Client: What is the target, and where does the binder sit?

Consultant: It is a pyocin S6 family toxin immunity protein from the Pseudomonas syringae group. The binder, a nanobody, covers several strands, a loop and neighbouring helices. All structures and outcomes here come from computational prediction rather than measurement.

Client: These are the sequences, each numbered sequentially, without an antibody scheme.

Target: MAERHRNTVEVIFLSISGFYSDSWDDSLQYEGDITQELEPGVLAAMGWASMQHVPPDEHILTADQVKAVMKILGDPVRNDLVYYIGASVKRIPLPS

Starting nanobody: QVQLQESGGGSVQPGGSLTLSCAASGYTKGILLMGWFRQAPGKENEGVAAIITNIGLTTYADSVKGRFTISRDNAKDTVYLRMNSLKPEDTAIYYCASLVFLSLRGEFQWYWGQGTQVTVSS

Predicted starting complex, target first:
Amino acid sequence: MAERHRNTVEVIFLSISGFYSDSWDDSLQYEGDITQELEPGVLAAMGWASMQHVPPDEHILTADQVKAVMKILGDPVRNDLVYYIGASVKRIPLPS
Amino acid sequence: QVQLQESGGGSVQPGGSLTLSCAASGYTKGILLMGWFRQAPGKENEGVAAIITNIGLTTYADSVKGRFTISRDNAKDTVYLRMNSLKPEDTAIYYCASLVFLSLRGEFQWYWGQGTQVTVSS
């Protein structure tokens, strides 16, 4: 079983988030979870050899990285956002 | 959809060894975790071992640590459970299970094999 937290398993995936670069509004403007299918491409775009090489902190994407990652995700680039990527944990209930 | 096929079950004497296999097919790109659960007669289903496929992290039930090893063949979407030093208490139906992210639906779903019997007795 994956790491336990009460009756759950924890799985790890990349997540990308976007916030306004020049605004009083600090709310989340973009959120994307990187599926396992897309993960190798996103890792390569970030220059990471594997999920185990993803640093623990969130990372700002460069303009080139945003273009590459958004192309993989099939989403438009928003030039009014700063994008961050990092490892994220999802807790999924164990099957009953 | 993911299909899971177990093999390798059987009968052994206490102290014996068996290796179970589970081959995944179908939408294997969405698989986040593969593992093994077991159900003994009169008991609830319990987790035995699992591997998180993208980081290779393995977990084990306390009752099997040091005796069982889960491994994955990255090229084949296949996991193995090597069971050593088997005890009568390990007798159960062993189910392969997989947690899958269904990206088109935005949902997580569990898939199960049909189970393979392991019997440890004199």

Is the I31P, I55F variant predicted to strengthen or weaken binding?

Consultant: It is predicted to weaken it greatly. The backbone of binder I31, in CDR1, hydrogen-bonds to target Q36, while binder I55, in CDR2, rests against target I12 and M51. Proline restricts the backbone and phenylalanine adds bulk, so either could interfere. The variant has no reliable pose to settle which.

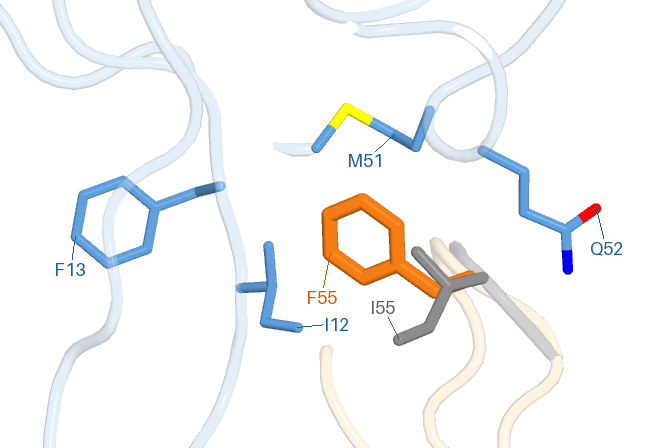
I55F overlaid on the earlier pose near target I12, M51 and Q52, with the old side chain gray, the new orange and the target blue. In every panel, a dashed line is a polar contact in that particular model; only those that persist from model to model count as bonds in the text.

Client: How does K29S, T53V compare with the baseline, our best design so far?

Consultant: Its predicted affinity falls short. Binder K29 lies against target E37, and binder T53 hydrogen-bonds to target Q36. Serine gives up length and positive charge, and valine lacks threonine's hydroxyl. The placement is uncertain, so neither loss can be singled out.

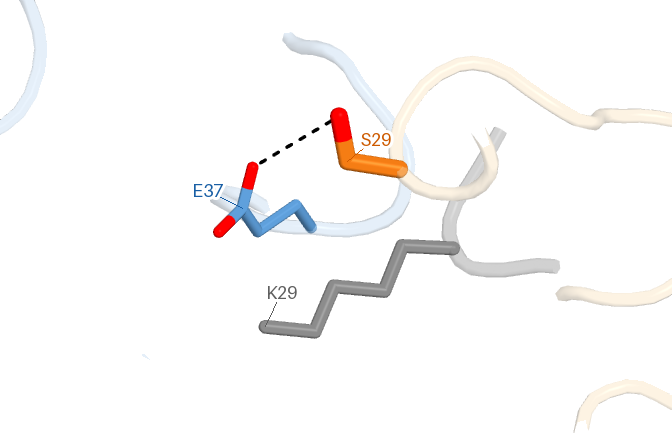
K29S beside target E37.

Client: Describe the change in predicted affinity from I31L, F108I.

Consultant: It falls. Binder F108, in CDR3, touches target I92, and isoleucine may cover it less well than a ring. Leucine could keep binder position 31's backbone bond in principle, but no dependable pose emerges to check.

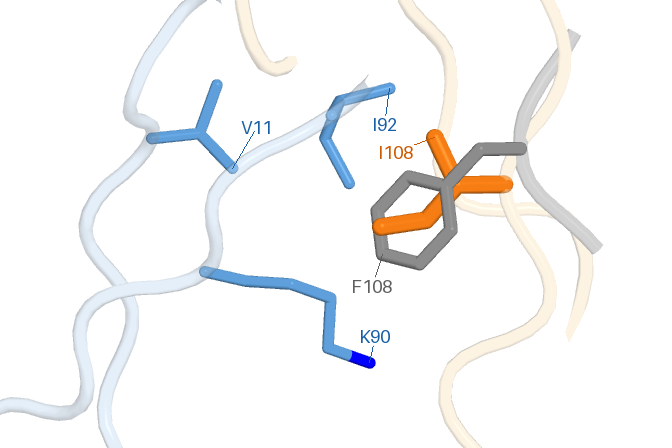
F108I near target V11, K90 and I92.

Client: Does Y27F, A50L strengthen binding?

Consultant: No, predicted binding stays about the same. Binder Y27 only grazes target E37, and phenylalanine makes no consistent contact. Binder L50 reaches target V9, which alanine does not, but brings no net gain. The starting design remains the baseline.

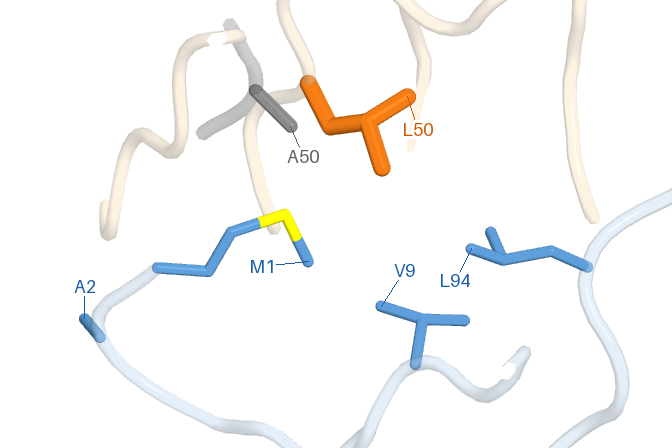
A50L near target M1, A2, V9 and L94.

Client: Does the K29R, N54I variant enhance binding?

Consultant: No, it reduces predicted binding. Binder N54, in CDR2, hydrogen-bonds to target E39 and the backbone of target I12. Isoleucine's side chain can do neither. That is a plausible cause, though the pose is unresolved and arginine, while keeping the charge at binder position 29, might contribute.

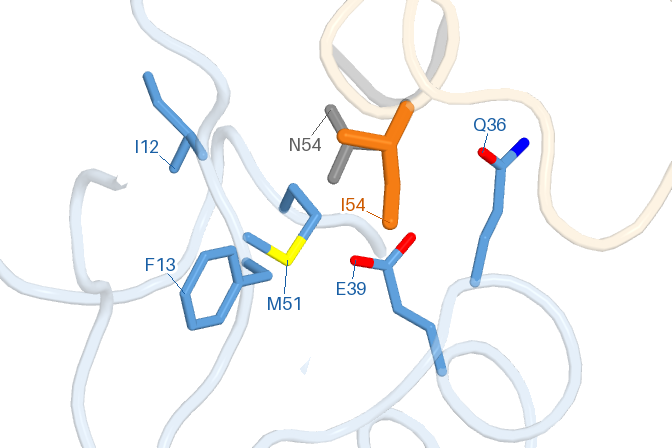
N54I overlaid on the earlier pose near target I12, E39 and M51.

Client: Is N54F, W110Y predicted to strengthen or weaken binding?

Consultant: To weaken it. Phenylalanine also removes binder N54's polar group. Binder W110, in CDR3, lies on target P95 and hydrogen-bonds to the backbone of target P93. Tyrosine's different shape may not allow both, although the model cannot place this variant with confidence.

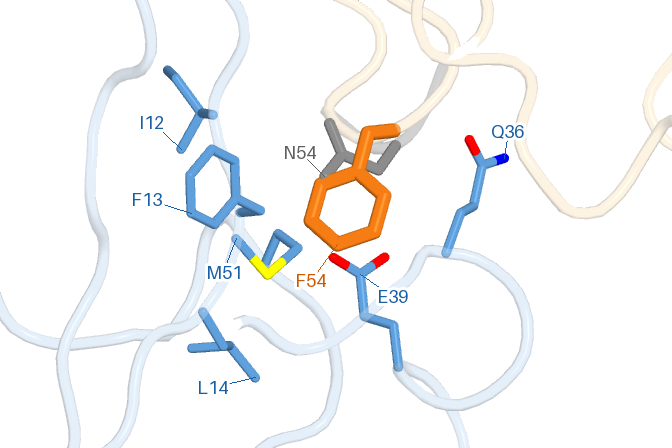
N54F overlaid on the earlier pose near target I12, F13, E39 and M51.

Client: How does K29N, T59Y compare with the baseline?

Consultant: It falls short in predicted affinity. Asparagine is shorter than binder K29 and offers acidic target E37 no opposite charge. Binder T59, in CDR2, has no lasting contact, and without a trustworthy pose the tyrosine's role is unknown.

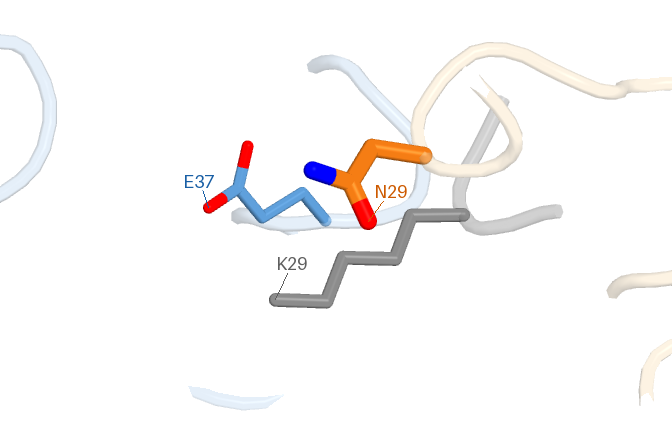
K29N beside target E37.

Client: What happens to predicted affinity with I31H, L32Y?

Consultant: It falls. Binder L32 nestles against target V11 and Q36, where a larger, more polar tyrosine may fit poorly. Histidine also alters the neighbour whose backbone bonds to target Q36. The binding geometry is uncertain, so both remain suspects.

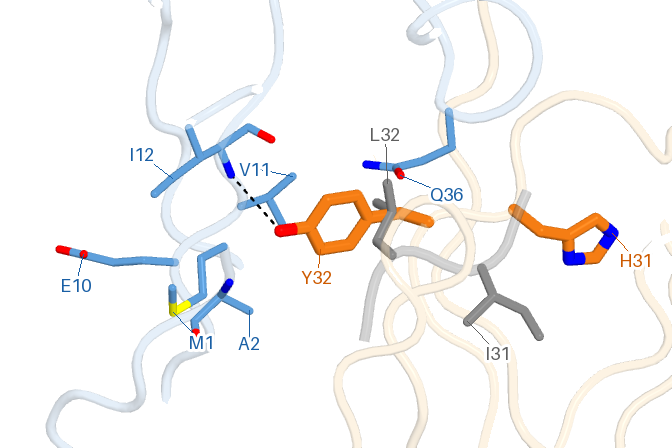
L32Y and I31H near target E10, V11, I12 and Q36.

Client: Does K29R, L99Y strengthen binding?

Consultant: No, predicted binding gets much weaker. Binder L99, in CDR3, meets target I92, a hydrophobic pairing that tyrosine might crowd. The drop exceeds that of the earlier K29R variant, which hints at L99Y, but there is no credible pose to show it.

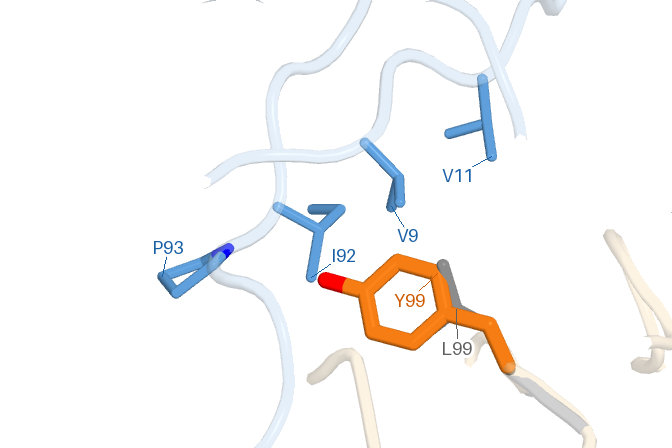
L99Y overlaid on the earlier pose near target V9, V11, I92 and P93.

Client: Does K29S, N54L enhance binding?

Consultant: No, it sharply reduces predicted binding, and the pose is doubtful. Binder position 29 loses its charge beside target E37, and position 54 its hydrogen-bonding side chain. Isoleucine, phenylalanine and leucine there all accompany declines, suggesting the amide matters, though each comes with another mutation.

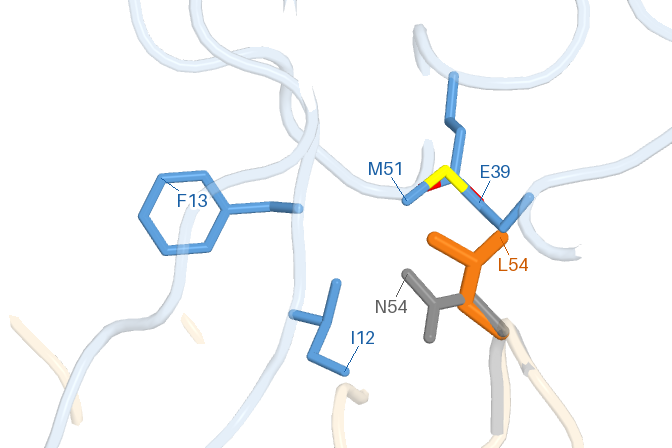
N54L overlaid on the earlier pose near target I12, E39 and M51.

Client: Is T53V, V100T predicted to strengthen or weaken binding?

Consultant: To weaken it. Binder T53 again gives up the hydroxyl that bonds to target Q36. Binder V100, in CDR3, has no regular target contact, so threonine might act through loop shape. With no firm placement, the cause stays open.

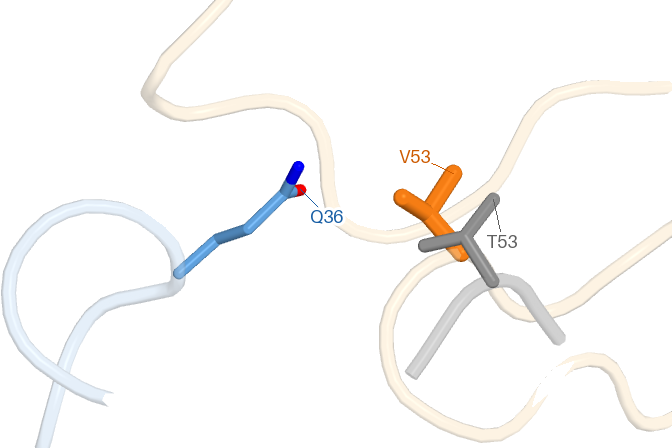
T53V beside target Q36.

Client: How does I52Q, T53V compare with the baseline?

Consultant: It outperforms it in predicted affinity and becomes the new baseline. Binder I52, in CDR2, merely brushes target E10, whereas glutamine lies against target V11 and hydrogen-bonds to the backbone of target I12. An amide suits a strand's exposed backbone. Binder V53 only skims target Q36, while binder F101 gains target F13 and D33. Since T53V also appears in two weaker variants, glutamine is the likelier source of the gain, though it is never tested alone.

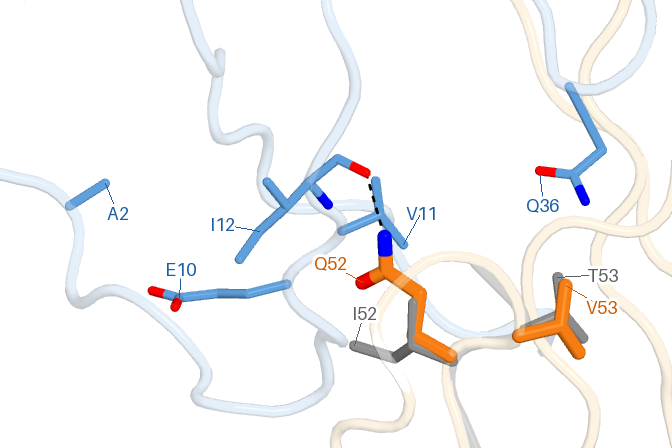
I52Q and T53V near target E10, V11, I12 and Q36.

Client: Describe the change in predicted affinity from V53Y, R105K.

Consultant: It falls. Binder V53 and R105 lightly touch target Q36 and D33 respectively, and neither replacement holds a contact. Binder F108 picks up target K90, but binder F101 loses target D33 and I34, so a shift in CDR3 may be responsible.

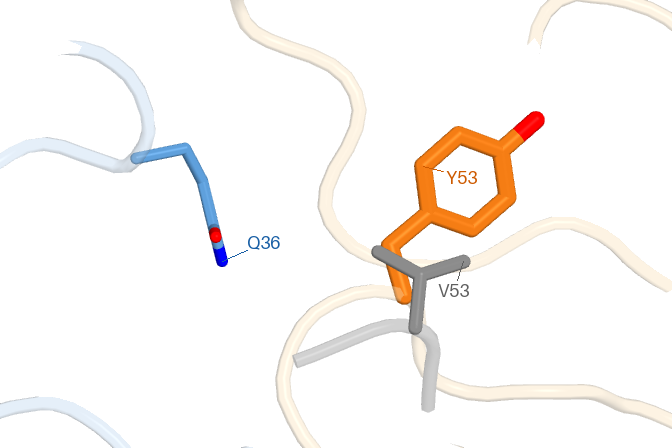
V53Y beside target Q36.

Client: Does F101L, L104F strengthen binding?

Consultant: Yes, predicted binding becomes far stronger, and both CDR3 mutations join the baseline. Binder L104 hardly reaches target T35, but phenylalanine settles against target I16, Y30, E31, G32, I34 and L73, and its backbone hydrogen-bonds with that of target D33. Binder L101 keeps target F13, D33 and T35 while releasing I34. The ring probably fills a largely hydrophobic patch, perhaps with the smaller leucine making room, but their shares cannot be separated.

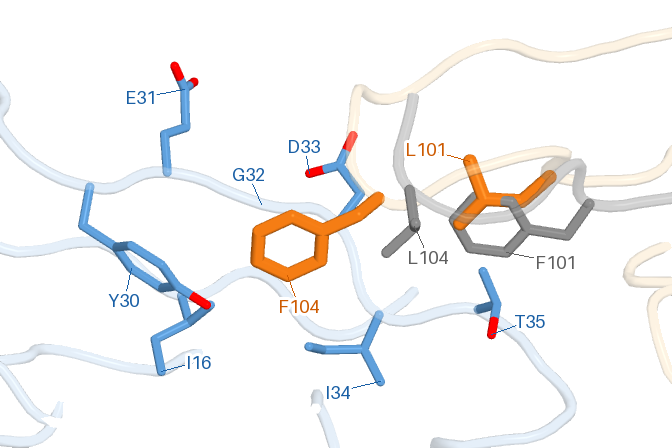
L104F and F101L near target I16, Y30, G32, D33, I34 and T35.

Client: Does A50Q, I55K enhance binding?

Consultant: No, it greatly reduces predicted binding, leaving no convincing pose. Binder I55 sits against target I12, M51 and Q52, a mostly nonpolar surface where lysine's charge could be costly. Binder A50 has no stable contact, though glutamine's extra bulk could also matter.

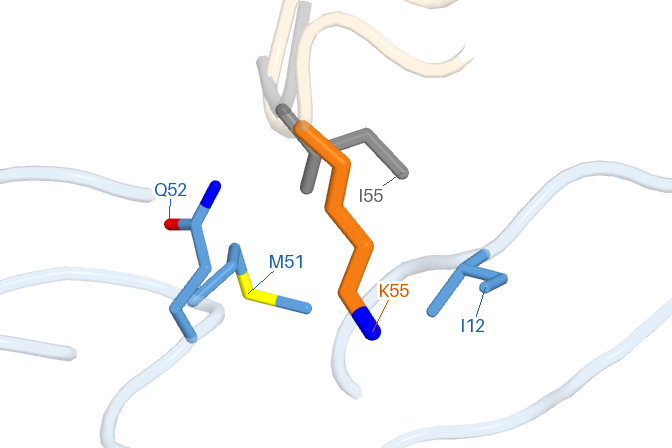
I55K overlaid on the earlier pose near target I12, M51 and Q52.

Client: Is R105G, F108W predicted to strengthen or weaken binding?

Consultant: To strengthen it, so both mutations are kept. Binder F108 touches target F13, K90 and I92. Tryptophan keeps F13 and I92, drops K90 and hydrogen-bonds to target D33, which phenylalanine's ring cannot do. Binder R105 has no persistent contact in the baseline, and glycine, just grazing target D33, may help the loop adjust. Binder L32 and L99 gain packing, while CDR2 loses some. The new hydrogen bond plausibly helps, but the mutations are only tested together.

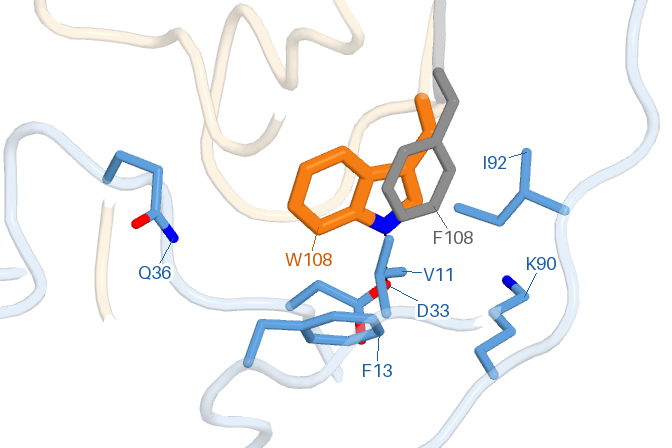
F108W near target F13, D33, K90 and I92.

Client: Which design comes out best overall?

Consultant: The one carrying I52Q, T53V, F101L, L104F, R105G and F108W. Its predicted binding is far stronger than the starting design's, and its interface is modelled with confidence.

Final nanobody: QVQLQESGGGSVQPGGSLTLSCAASGYTKGILLMGWFRQAPGKENEGVAAIQVNIGLTTYADSVKGRFTISRDNAKDTVYLRMNSLKPEDTAIYYCASLVLLSFGGEWQWYWGQGTQVTVSS

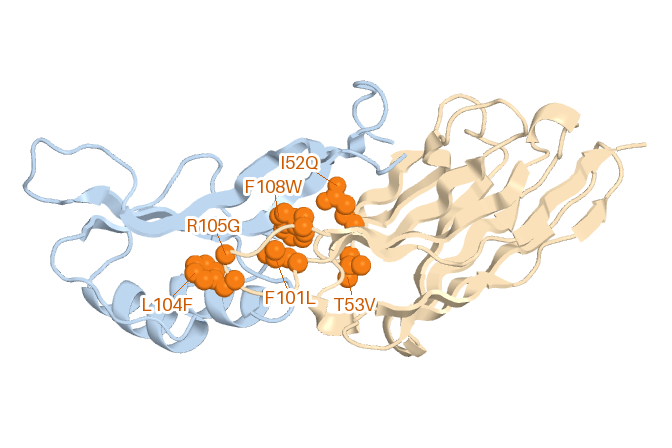
The final complex, with the target pale blue, the binder pale orange and side chains that differ from the start as orange spheres.

Client: What does this target want from a binder?

Consultant: The predictions favor hydrogen bonds along one strand and broad hydrophobic cover from CDR3. Amides suit binder positions 52 and 54: glutamine bonds to the backbone of target E10 and I12, and asparagine to that of I12 and to E39.

They also favor aromatic rings at three binder positions: F104 against target I16, Y30, I34 and L73; W108 against target F13 and I92, bonding to D33; and W110 across target L94 and P95, bonding to the P93 backbone. Aliphatic side chains suit binder L32 and L99 around target V11, L101 beside target T35, and I55 on target M51. Binder K29 stays beside target E37.

The predictions lean against hydrophobic replacements for binder N54, a charge or ring at 55, proline at 31, tyrosine at 32, 53 or 99, and smaller side chains at 108 or 110. Each warning rests on paired mutations, mostly with uncertain poses, so all are tentative.